Q: What is the target, and where does the binder sit on it?

A: The target is a ferritin-like domain-containing protein from Sporichthya. The site is a helical surface where small and nonpolar side chains lie among a few polar and charged ones. Every structure and every verdict on binding here is computed, not measured.

Q: Here is the target sequence: MSADQTVLGEVLGAEHAAIYGYGAIAAALSGTSRSVALQGLNVHRERRDRLRRMILDGGGKPVEAQPAYELPRPLGGFSAVVDLAAGIERDVALAYGALVVAADGDDRGFAALALQDAAVREATWREEAPRFPGLEDPGLPPEAPTPGATATP

And here is the starting design, a 64-residue minibinder: DLLDELIEYFEKNNFFEKADKVPYEANVILAEVLQEAGFSLKDIVKKLSKAYPKAKKQLEKLEK

Predicted starting complex, target first:
Amino acid sequence: MSADQTVLGEVLGAEHAAIYGYGAIAAALSGTSRSVALQGLNVHRERRDRLRRMILDGGGKPVEAQPAYELPRPLGGFSAVVDLAAGIERDVALAYGALVVAADGDDRGFAALALQDAAVREATWREEAPRFPGLEDPGLPPEAPTPGATATP
Amino acid sequence: DLLDELIEYFEKNNFFEKADKVPYEANVILAEVLQEAGFSLKDIVKKLSKAYPKAKKQLEKLEK
């Protein structure tokens, strides 16, 4: 596998974890805050699909999502939800930073857009999200134990 | 210069406008990520501060 394929695989892995994490976040939220989480989920799904195509076009095999990921904290409160969402966006931004350097052409453009979006979304979760109605006491996921959020090799 | 290319890309894709509600945090995060990607922090701070002067003081704190 080329070095570019290795970085693409790492970014795809980050997006798989993001999709799982945002699913748990959306399940823990309601109202406007849930809508924001679902928008993030959709963005990460679109990027996951784009990364899969990029890997396939380059002759690689896209890494599969794990069945579950461990979350760093239970989603029993507002700060846990914000920290998870912001942490997801930081991890994604770091992965796309590596891709921006490794790629060129349209792939670099894609990575640059994803990087800037992740930076704005992390900042939004940390600065603006506390102002959304319904975030002061997010609900726990129904019957859900602590799910995993970290991919393991 | 790849960093110049990236800054122009961010401008053309409205990063600084989208970040305007969260200008300090978003620009700091972008700078930190670019630093981890291998760009010079001094160069990042100079170029991002020129592109978005509102974040200059926060970006300069990263150098200290």

How do they meet?

A: The binder's first helix lies against target residues including Val100, Arg108, Ala112 and Gln116. Its second helix reaches from the target's Ala123 across to Leu94. Residues numbered 90 or above always belong to the target, and the lower numbers discussed belong to the binder. Each step is built on, and compared with, the best design so far, called the current lead.

Q: What happens with lysine in place of Leu6, in the first helix, and aspartate in place of Leu30, in the second?

A: The pair is predicted to weaken binding greatly. The leucines rest against the target's Val100 and Leu115, respectively, and after the changes the binder cannot be placed with confidence. Putting charges against nonpolar surface is probably costly, though neither change can be blamed alone. The starting design remains the current lead.

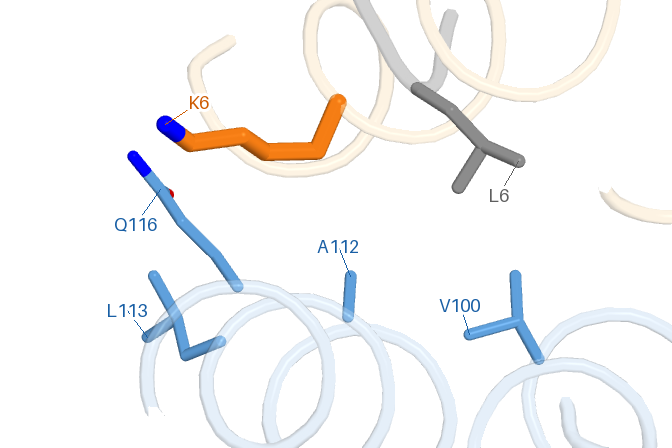
Lysine in place of Leu6, with the old side chain gray, the new one orange, and target residues Val100, Ala112, Leu113 and Gln116 blue. These views use one predicted model apiece and draw its polar contacts as dashes; the text counts only contacts that most of the models share.

Q: What about asparagine in place of Phe10, in the first helix?

A: This is predicted to be harmful, so Phe10 stays. Its ring lies against the target's Ala112 and Gln116. Asparagine makes a hydrogen bond to Gln116 instead, while the binder's Asn13 loses its backbone hydrogen bond to that residue. The new bond apparently cannot repay these losses.

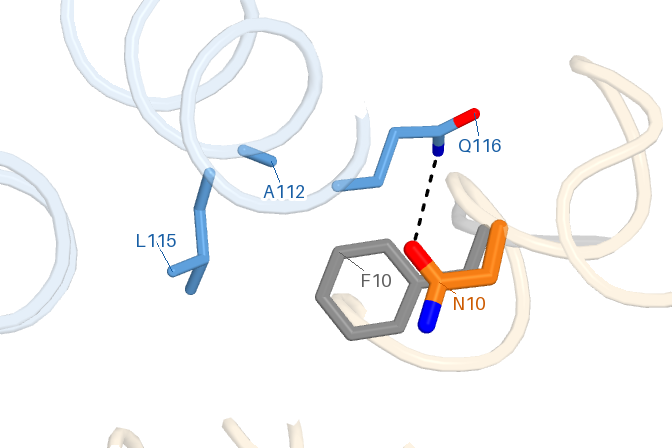
Asparagine in place of Phe10, beside the target's Ala112, Leu115 and Gln116.

Q: And asparagine in place of Tyr9, with glycine in place of Asn14 in the following loop?

A: Together they are predicted to strengthen binding, and both enter the current lead. Position 9 trades contact with the target's Gly109, Ala112 and Leu113 for a hydrogen bond to Gln116. Position 14 has no lasting target contact either way, though glycine may ease the loop's turn. Elsewhere, the binder's Tyr24 gains contact with Ala123 and Arg126, while Phe10 and Asn13 lose contacts, so the source of the gain is unclear.

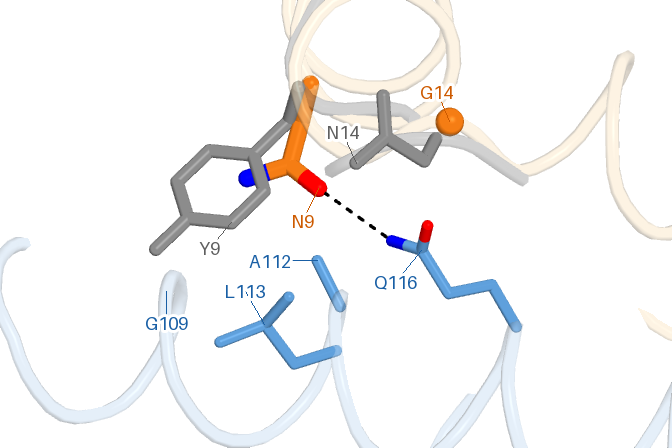
Asparagine in place of Tyr9 and glycine in place of Asn14, with the target's Gly109, Ala112, Leu113 and Gln116.

Q: What does tryptophan in place of Phe39 do, in the loop after the second helix?

A: It is predicted to leave binding about the same and is not kept. Either ring meets the target's Val101, so the larger one finds no new partner. Phe10 and Asn13 recover their lost contacts, but Asn9 loses its hydrogen bond to Gln116.

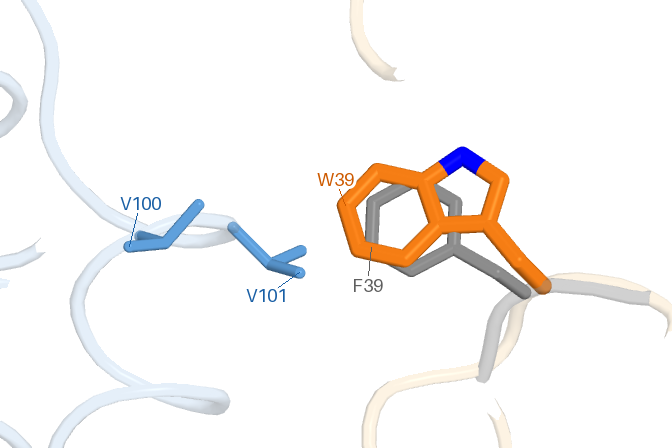
Tryptophan in place of Phe39, near the target's Val100 and Val101.

Q: How about leucine in place of Asn9 and isoleucine in place of Leu30?

A: This step is predicted to be helpful, and both changes carry forward. Leu9 gives up the hydrogen bond to Gln116 and settles against Ala112, while Ile30 reaches Ala119 as well as Leu115. The binder's Leu6 and Phe10 also gain contacts, although Pro23 and Tyr24 lose some. A better nonpolar fit in the middle of the site may explain the gain, but neither change is tested alone.

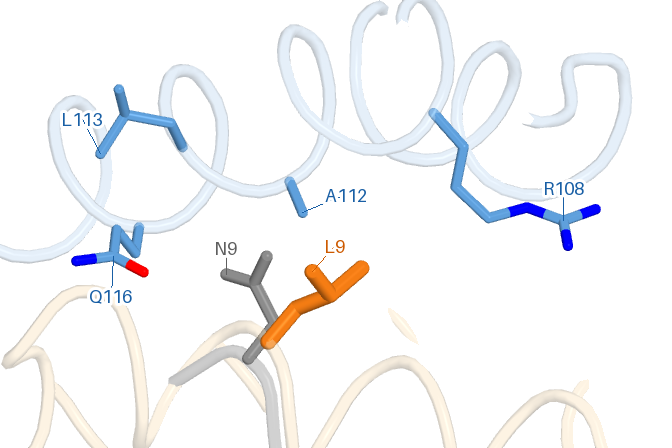
Leucine in place of Asn9, with the target's Arg108, Ala112, Leu113 and Gln116.

Q: What comes of aspartate in place of Glu5, in the first helix, and glycine in place of Phe15, in the loop?

A: They are predicted to weaken binding and are dropped. Glu5 forms a salt bridge with the target's Arg108, which the shorter aspartate does not maintain. Phe15 covers Gln116 and Val120, whereas glycine only grazes Gln116, and Asn13 loses its hold there too. Either change could account for the decline.

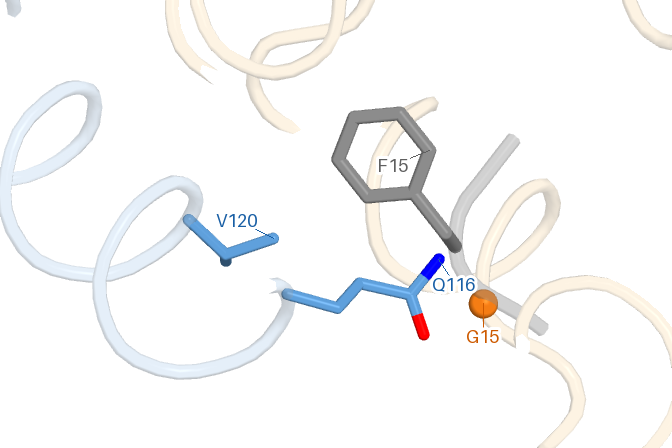
Glycine in place of Phe15, beside the target's Gln116 and Val120.

Q: In the second helix, what about proline in place of Val22 and valine in place of Ala37?

A: The combination is predicted to be harmful, and the current lead stands. Val22 touches the target's Ala123, but proline finds no steady partner. Val37 adds Val101 to the existing contact with Gly97, while Leu6, Asn13 and Glu25 all lose contacts. Proline's constrained backbone or valine's extra bulk may shift how the binder sits.

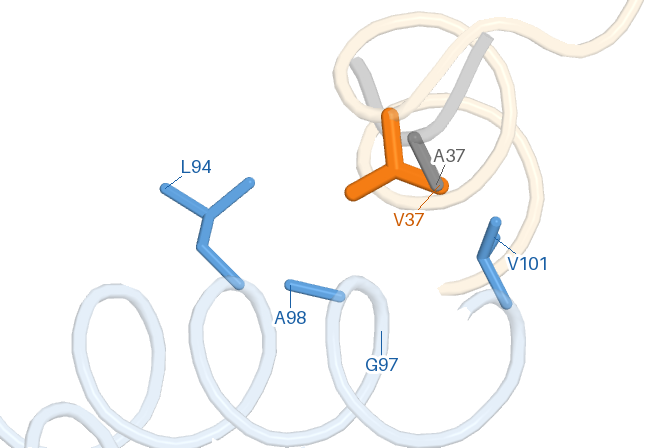
Valine in place of Ala37, with the target's Leu94, Gly97, Ala98 and Val101.

Q: And lysine in place of Glu36, in the same helix?

A: It is predicted to be harmless but brings no gain, so Glu36 stays. Both side chains lean on the target's Leu94, suggesting that their carbon stems matter more here than the charge at the tip.

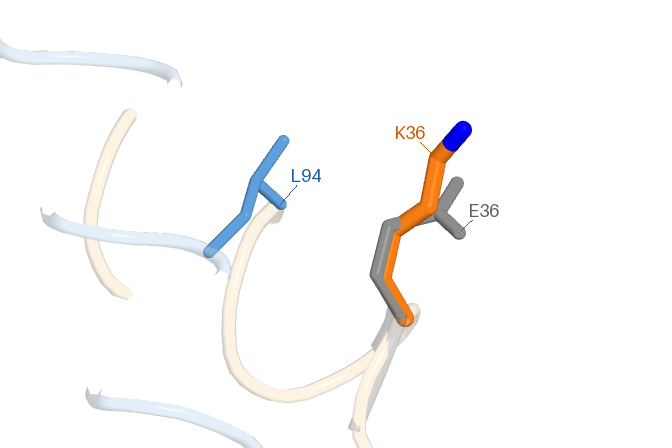
Lysine in place of Glu36, next to the target's Leu94.

Q: What follows from asparagine in place of Phe15, with tyrosine in place of Ile29 in the second helix?

A: Binding is predicted to weaken, so neither is kept. Asn15 loses the ring's contacts with Gln116 and Val120. Tyr29 retains the target's Glu122 and Ala123 but gives up Arg90 and Ala119. Both steps that remove Phe15 fare worse, which hints that its ring matters, although each includes another change.

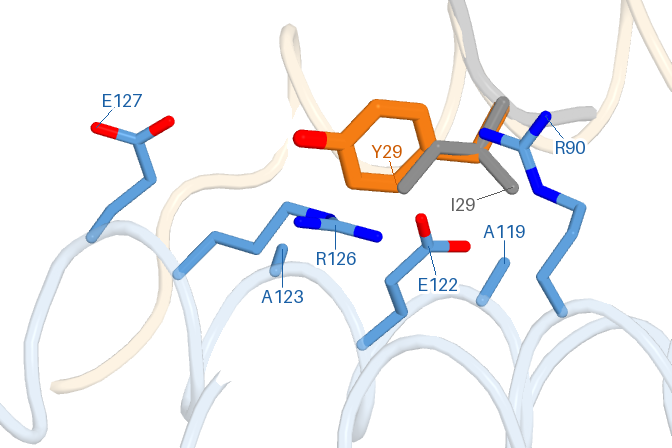
Tyrosine in place of Ile29, among target residues including Arg90, Ala119, Glu122 and Ala123.

Q: What about tyrosine in place of Pro23, early in the second helix?

A: This change is predicted to strengthen binding and joins the current lead. Proline has no steady target contact, whereas tyrosine lies against Val120. Nearby, the binder's Lys21 gains a salt bridge with Glu127 and Val22 reaches Thr124, though Glu25 leaves Ala123 and Ile29 leaves Arg90. The ring probably helps by covering nonpolar surface, and removing proline may also let this end of the helix settle.

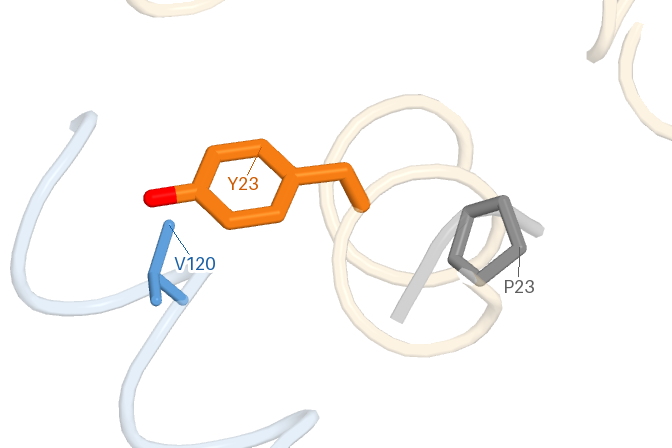
Tyrosine in place of Pro23, beside the target's Val120.

Q: How does glutamine in place of Ala37 fare?

A: It is predicted to be neutral, and alanine stays. Alanine now only brushes the target's Gly97 and Val101, while glutamine rests against both and Ala98. However, the binder's Asp20 comes near the target's Glu128, and repulsion between them may offset the added contact.

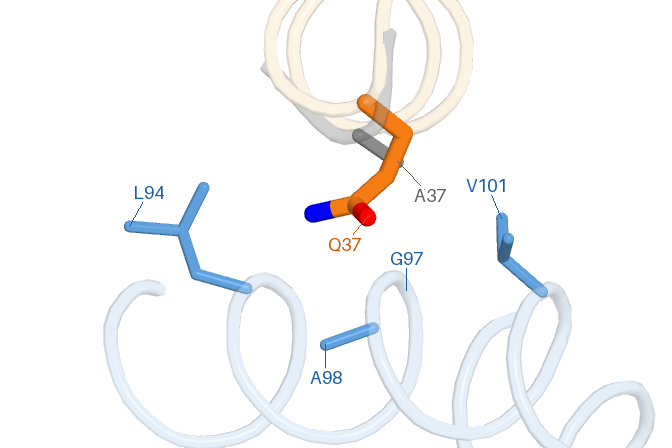
Glutamine in place of Ala37, with the target's Leu94, Gly97, Ala98 and Val101.

Q: And tyrosine in place of Glu32 with methionine in place of Glu36, both in the second helix?

A: Predicted binding is about the same, so neither is adopted. Position 32 exchanges a salt bridge with the target's Arg90 for contact along Arg90 and Leu94, and methionine meets Leu94 as glutamate does. This looks like an even trade of charge pairing for surface coverage.

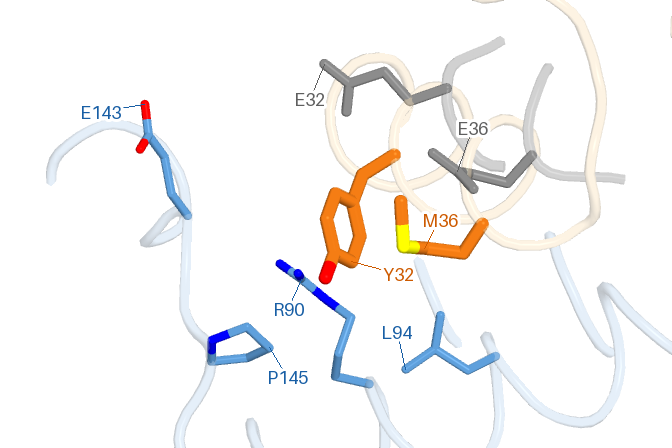
Tyrosine in place of Glu32 and methionine in place of Glu36, with target residues including Arg90 and Leu94.

Q: What about isoleucine in place of Phe10 and valine in place of Lys21?

A: The pair is predicted to be harmless, without displacing the current lead. Ile10 keeps contact with Gln116 but not Ala112, and Val21 loses the salt bridge and scarcely reaches Glu127. The contacts do not explain why these losses cost so little. Given the earlier asparagine result, position 10 may need nonpolar bulk more than a ring.

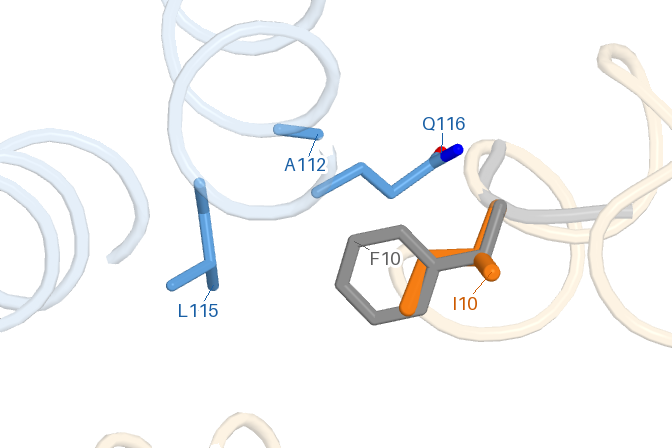
Isoleucine in place of Phe10, beside the target's Ala112, Leu115 and Gln116.

Q: Early in the first helix, what do methionine in place of Leu2 and valine in place of Leu6 do?

A: They are predicted to make little difference and are not kept. Met2 adds the target's Val100 to contacts with Val101 and Arg108, while position 6 moves from Val100 and Arg108 to Ala112. The longer methionine may cover what the shorter valine vacates.

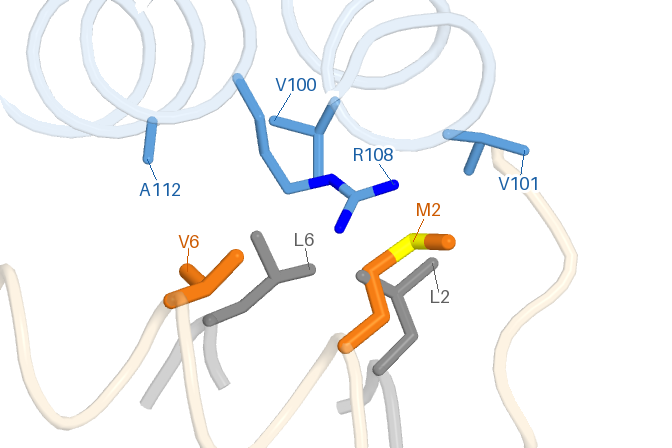
Methionine in place of Leu2 and valine in place of Leu6, with the target's Val100, Val101, Arg108 and Ala112.

Q: And leucine in place of Ile29?

A: Predicted binding is essentially unchanged, and Ile29 stays. Both side chains touch the target's Ala119, Glu122 and Ala123, so this patch seems to accept either branching pattern.

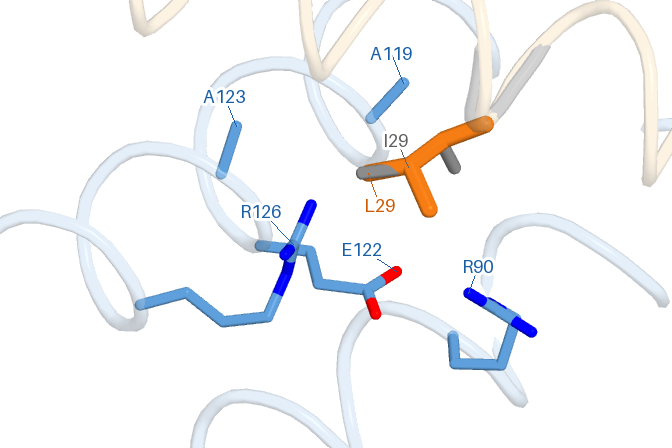
Leucine in place of Ile29, among target residues including Ala119, Glu122 and Ala123.

Q: What happens with tryptophan in place of Glu5?

A: It is predicted to be neutral and is not carried forward. The salt bridge with Arg108 gives way to a ring lying across Arg108, Gly109 and Ala112. Neighboring leucines shift their contacts, and Lys21 loses its salt bridge. The broader contact plausibly makes up for the lost charge pairing.

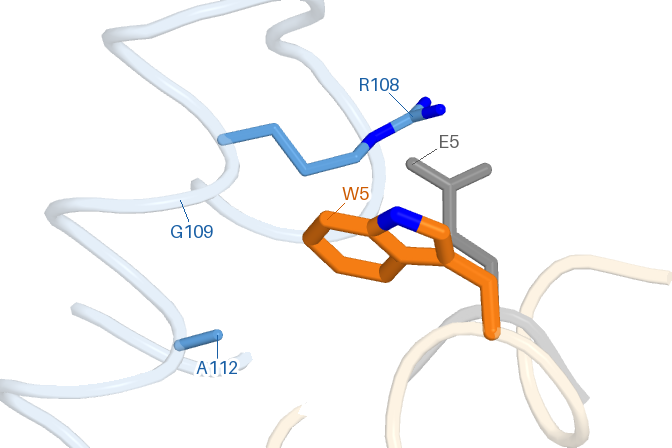
Tryptophan in place of Glu5, beside the target's Arg108, Gly109 and Ala112.

Q: What about leucine in place of Ala26, in the second helix?

A: This is predicted to weaken binding greatly, so alanine stays. Both residues sit against the target's Ala119 and Val120. With leucine, however, Lys21 loses Glu127 and Val22 loses Thr124, while Lys18 gains contact with Val120. The likely cause is that the larger side chain props apart closely fitted helices.

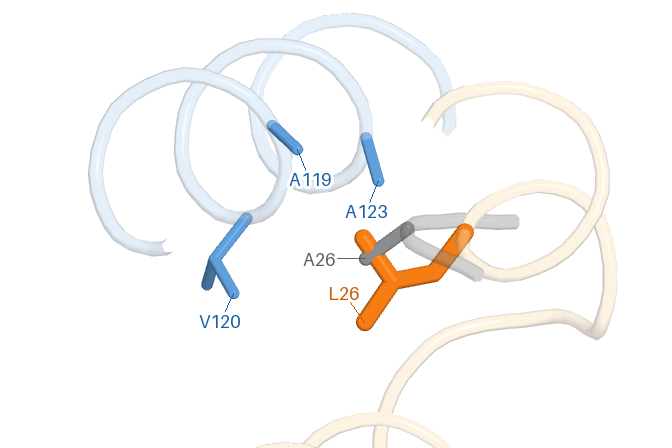
Leucine in place of Ala26, with the target's Ala119, Val120 and Ala123.

Q: How do glutamate in place of Ile29 and leucine in place of Ile30 fare?

A: Together they are predicted to be harmless, and the current lead is retained. Glu29 leaves Ala119, still touches Glu122 and Ala123, and forms a hydrogen bond to the backbone of Ala123. That bond may offset the like charge of Glu122. Position 30 stays nonpolar, switching from Ala119 to Leu115.

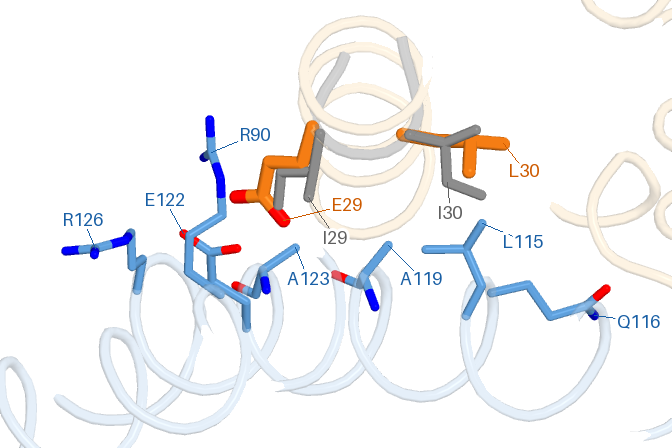
Glutamate in place of Ile29 and leucine in place of Ile30, with target residues including Leu115, Ala119, Glu122 and Ala123.

Q: And asparagine in place of Val22 together with leucine in place of Ala26?

A: This step is predicted to be very harmful, and neither change is kept. Val22 contacts the target's Ala123, Thr124 and Glu127, whereas asparagine only skims Glu127. Leu26 still meets Ala119 and Val120, but Lys21 and Tyr23 lose their partners. Leu26 alone causes a large predicted decline, so the asparagine's share is uncertain.

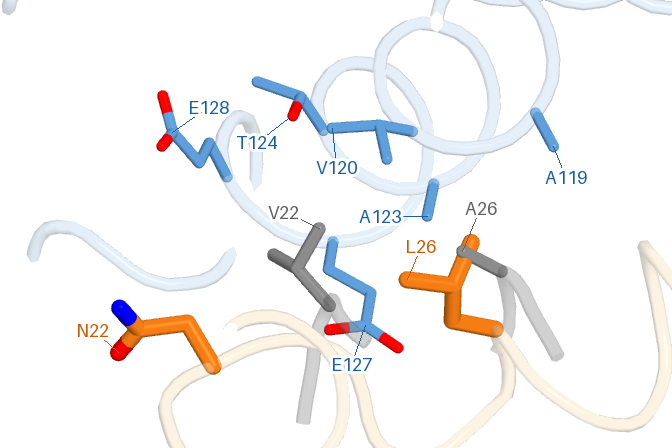
Leucine in place of Ala26 and asparagine in place of Val22, with target residues including Ala119, Val120, Ala123, Thr124 and Glu127.

Q: Which design is best overall?

A: It is the one with leucine in place of Tyr9, glycine in place of Asn14, tyrosine in place of Pro23 and isoleucine in place of Leu30. It is predicted to bind far better than the start, with a confidently modelled interface.

Its sequence is: DLLDELIELFEKNGFFEKADKVYYEANVIIAEVLQEAGFSLKDIVKKLSKAYPKAKKQLEKLEK

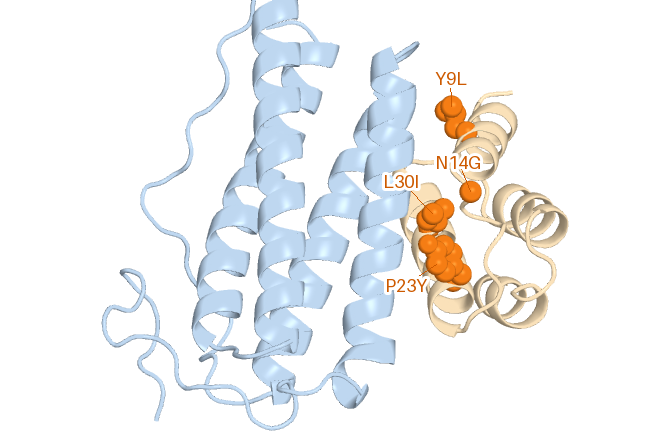
The whole final complex, with the target pale blue, the binder pale orange, and side chains that differ from the start as orange spheres.

Q: What does this target want from a binder?

A: The predictions favor a closely fitted, mostly nonpolar face. Leu9, Phe10 and Phe15 cover the target from Gly109 to Val120, with Asn13 adding a backbone hydrogen bond to Gln116. Leu2, Leu6 and Phe39 cover Val100 and Val101. Along the second helix, Val22, Ile30 and Val33 supply branched nonpolar side chains, though Val33 is never varied. Around the target's Val120, the predictions favor tyrosine at binder position 23 and a small residue, alanine, at 26, each supported by a change made alone.

Positions 5, 21 and 32 form salt bridges that appear replaceable, and positions 29, 36 and 39 tolerate some variety, but extra contact does not by itself improve predicted binding. The predictions argue most directly against bulk at 26 and a small polar residue at 10. Less certainly, because the changes come in pairs, they argue against charges at 6 and 30, removing the ring at 15, and proline at 22.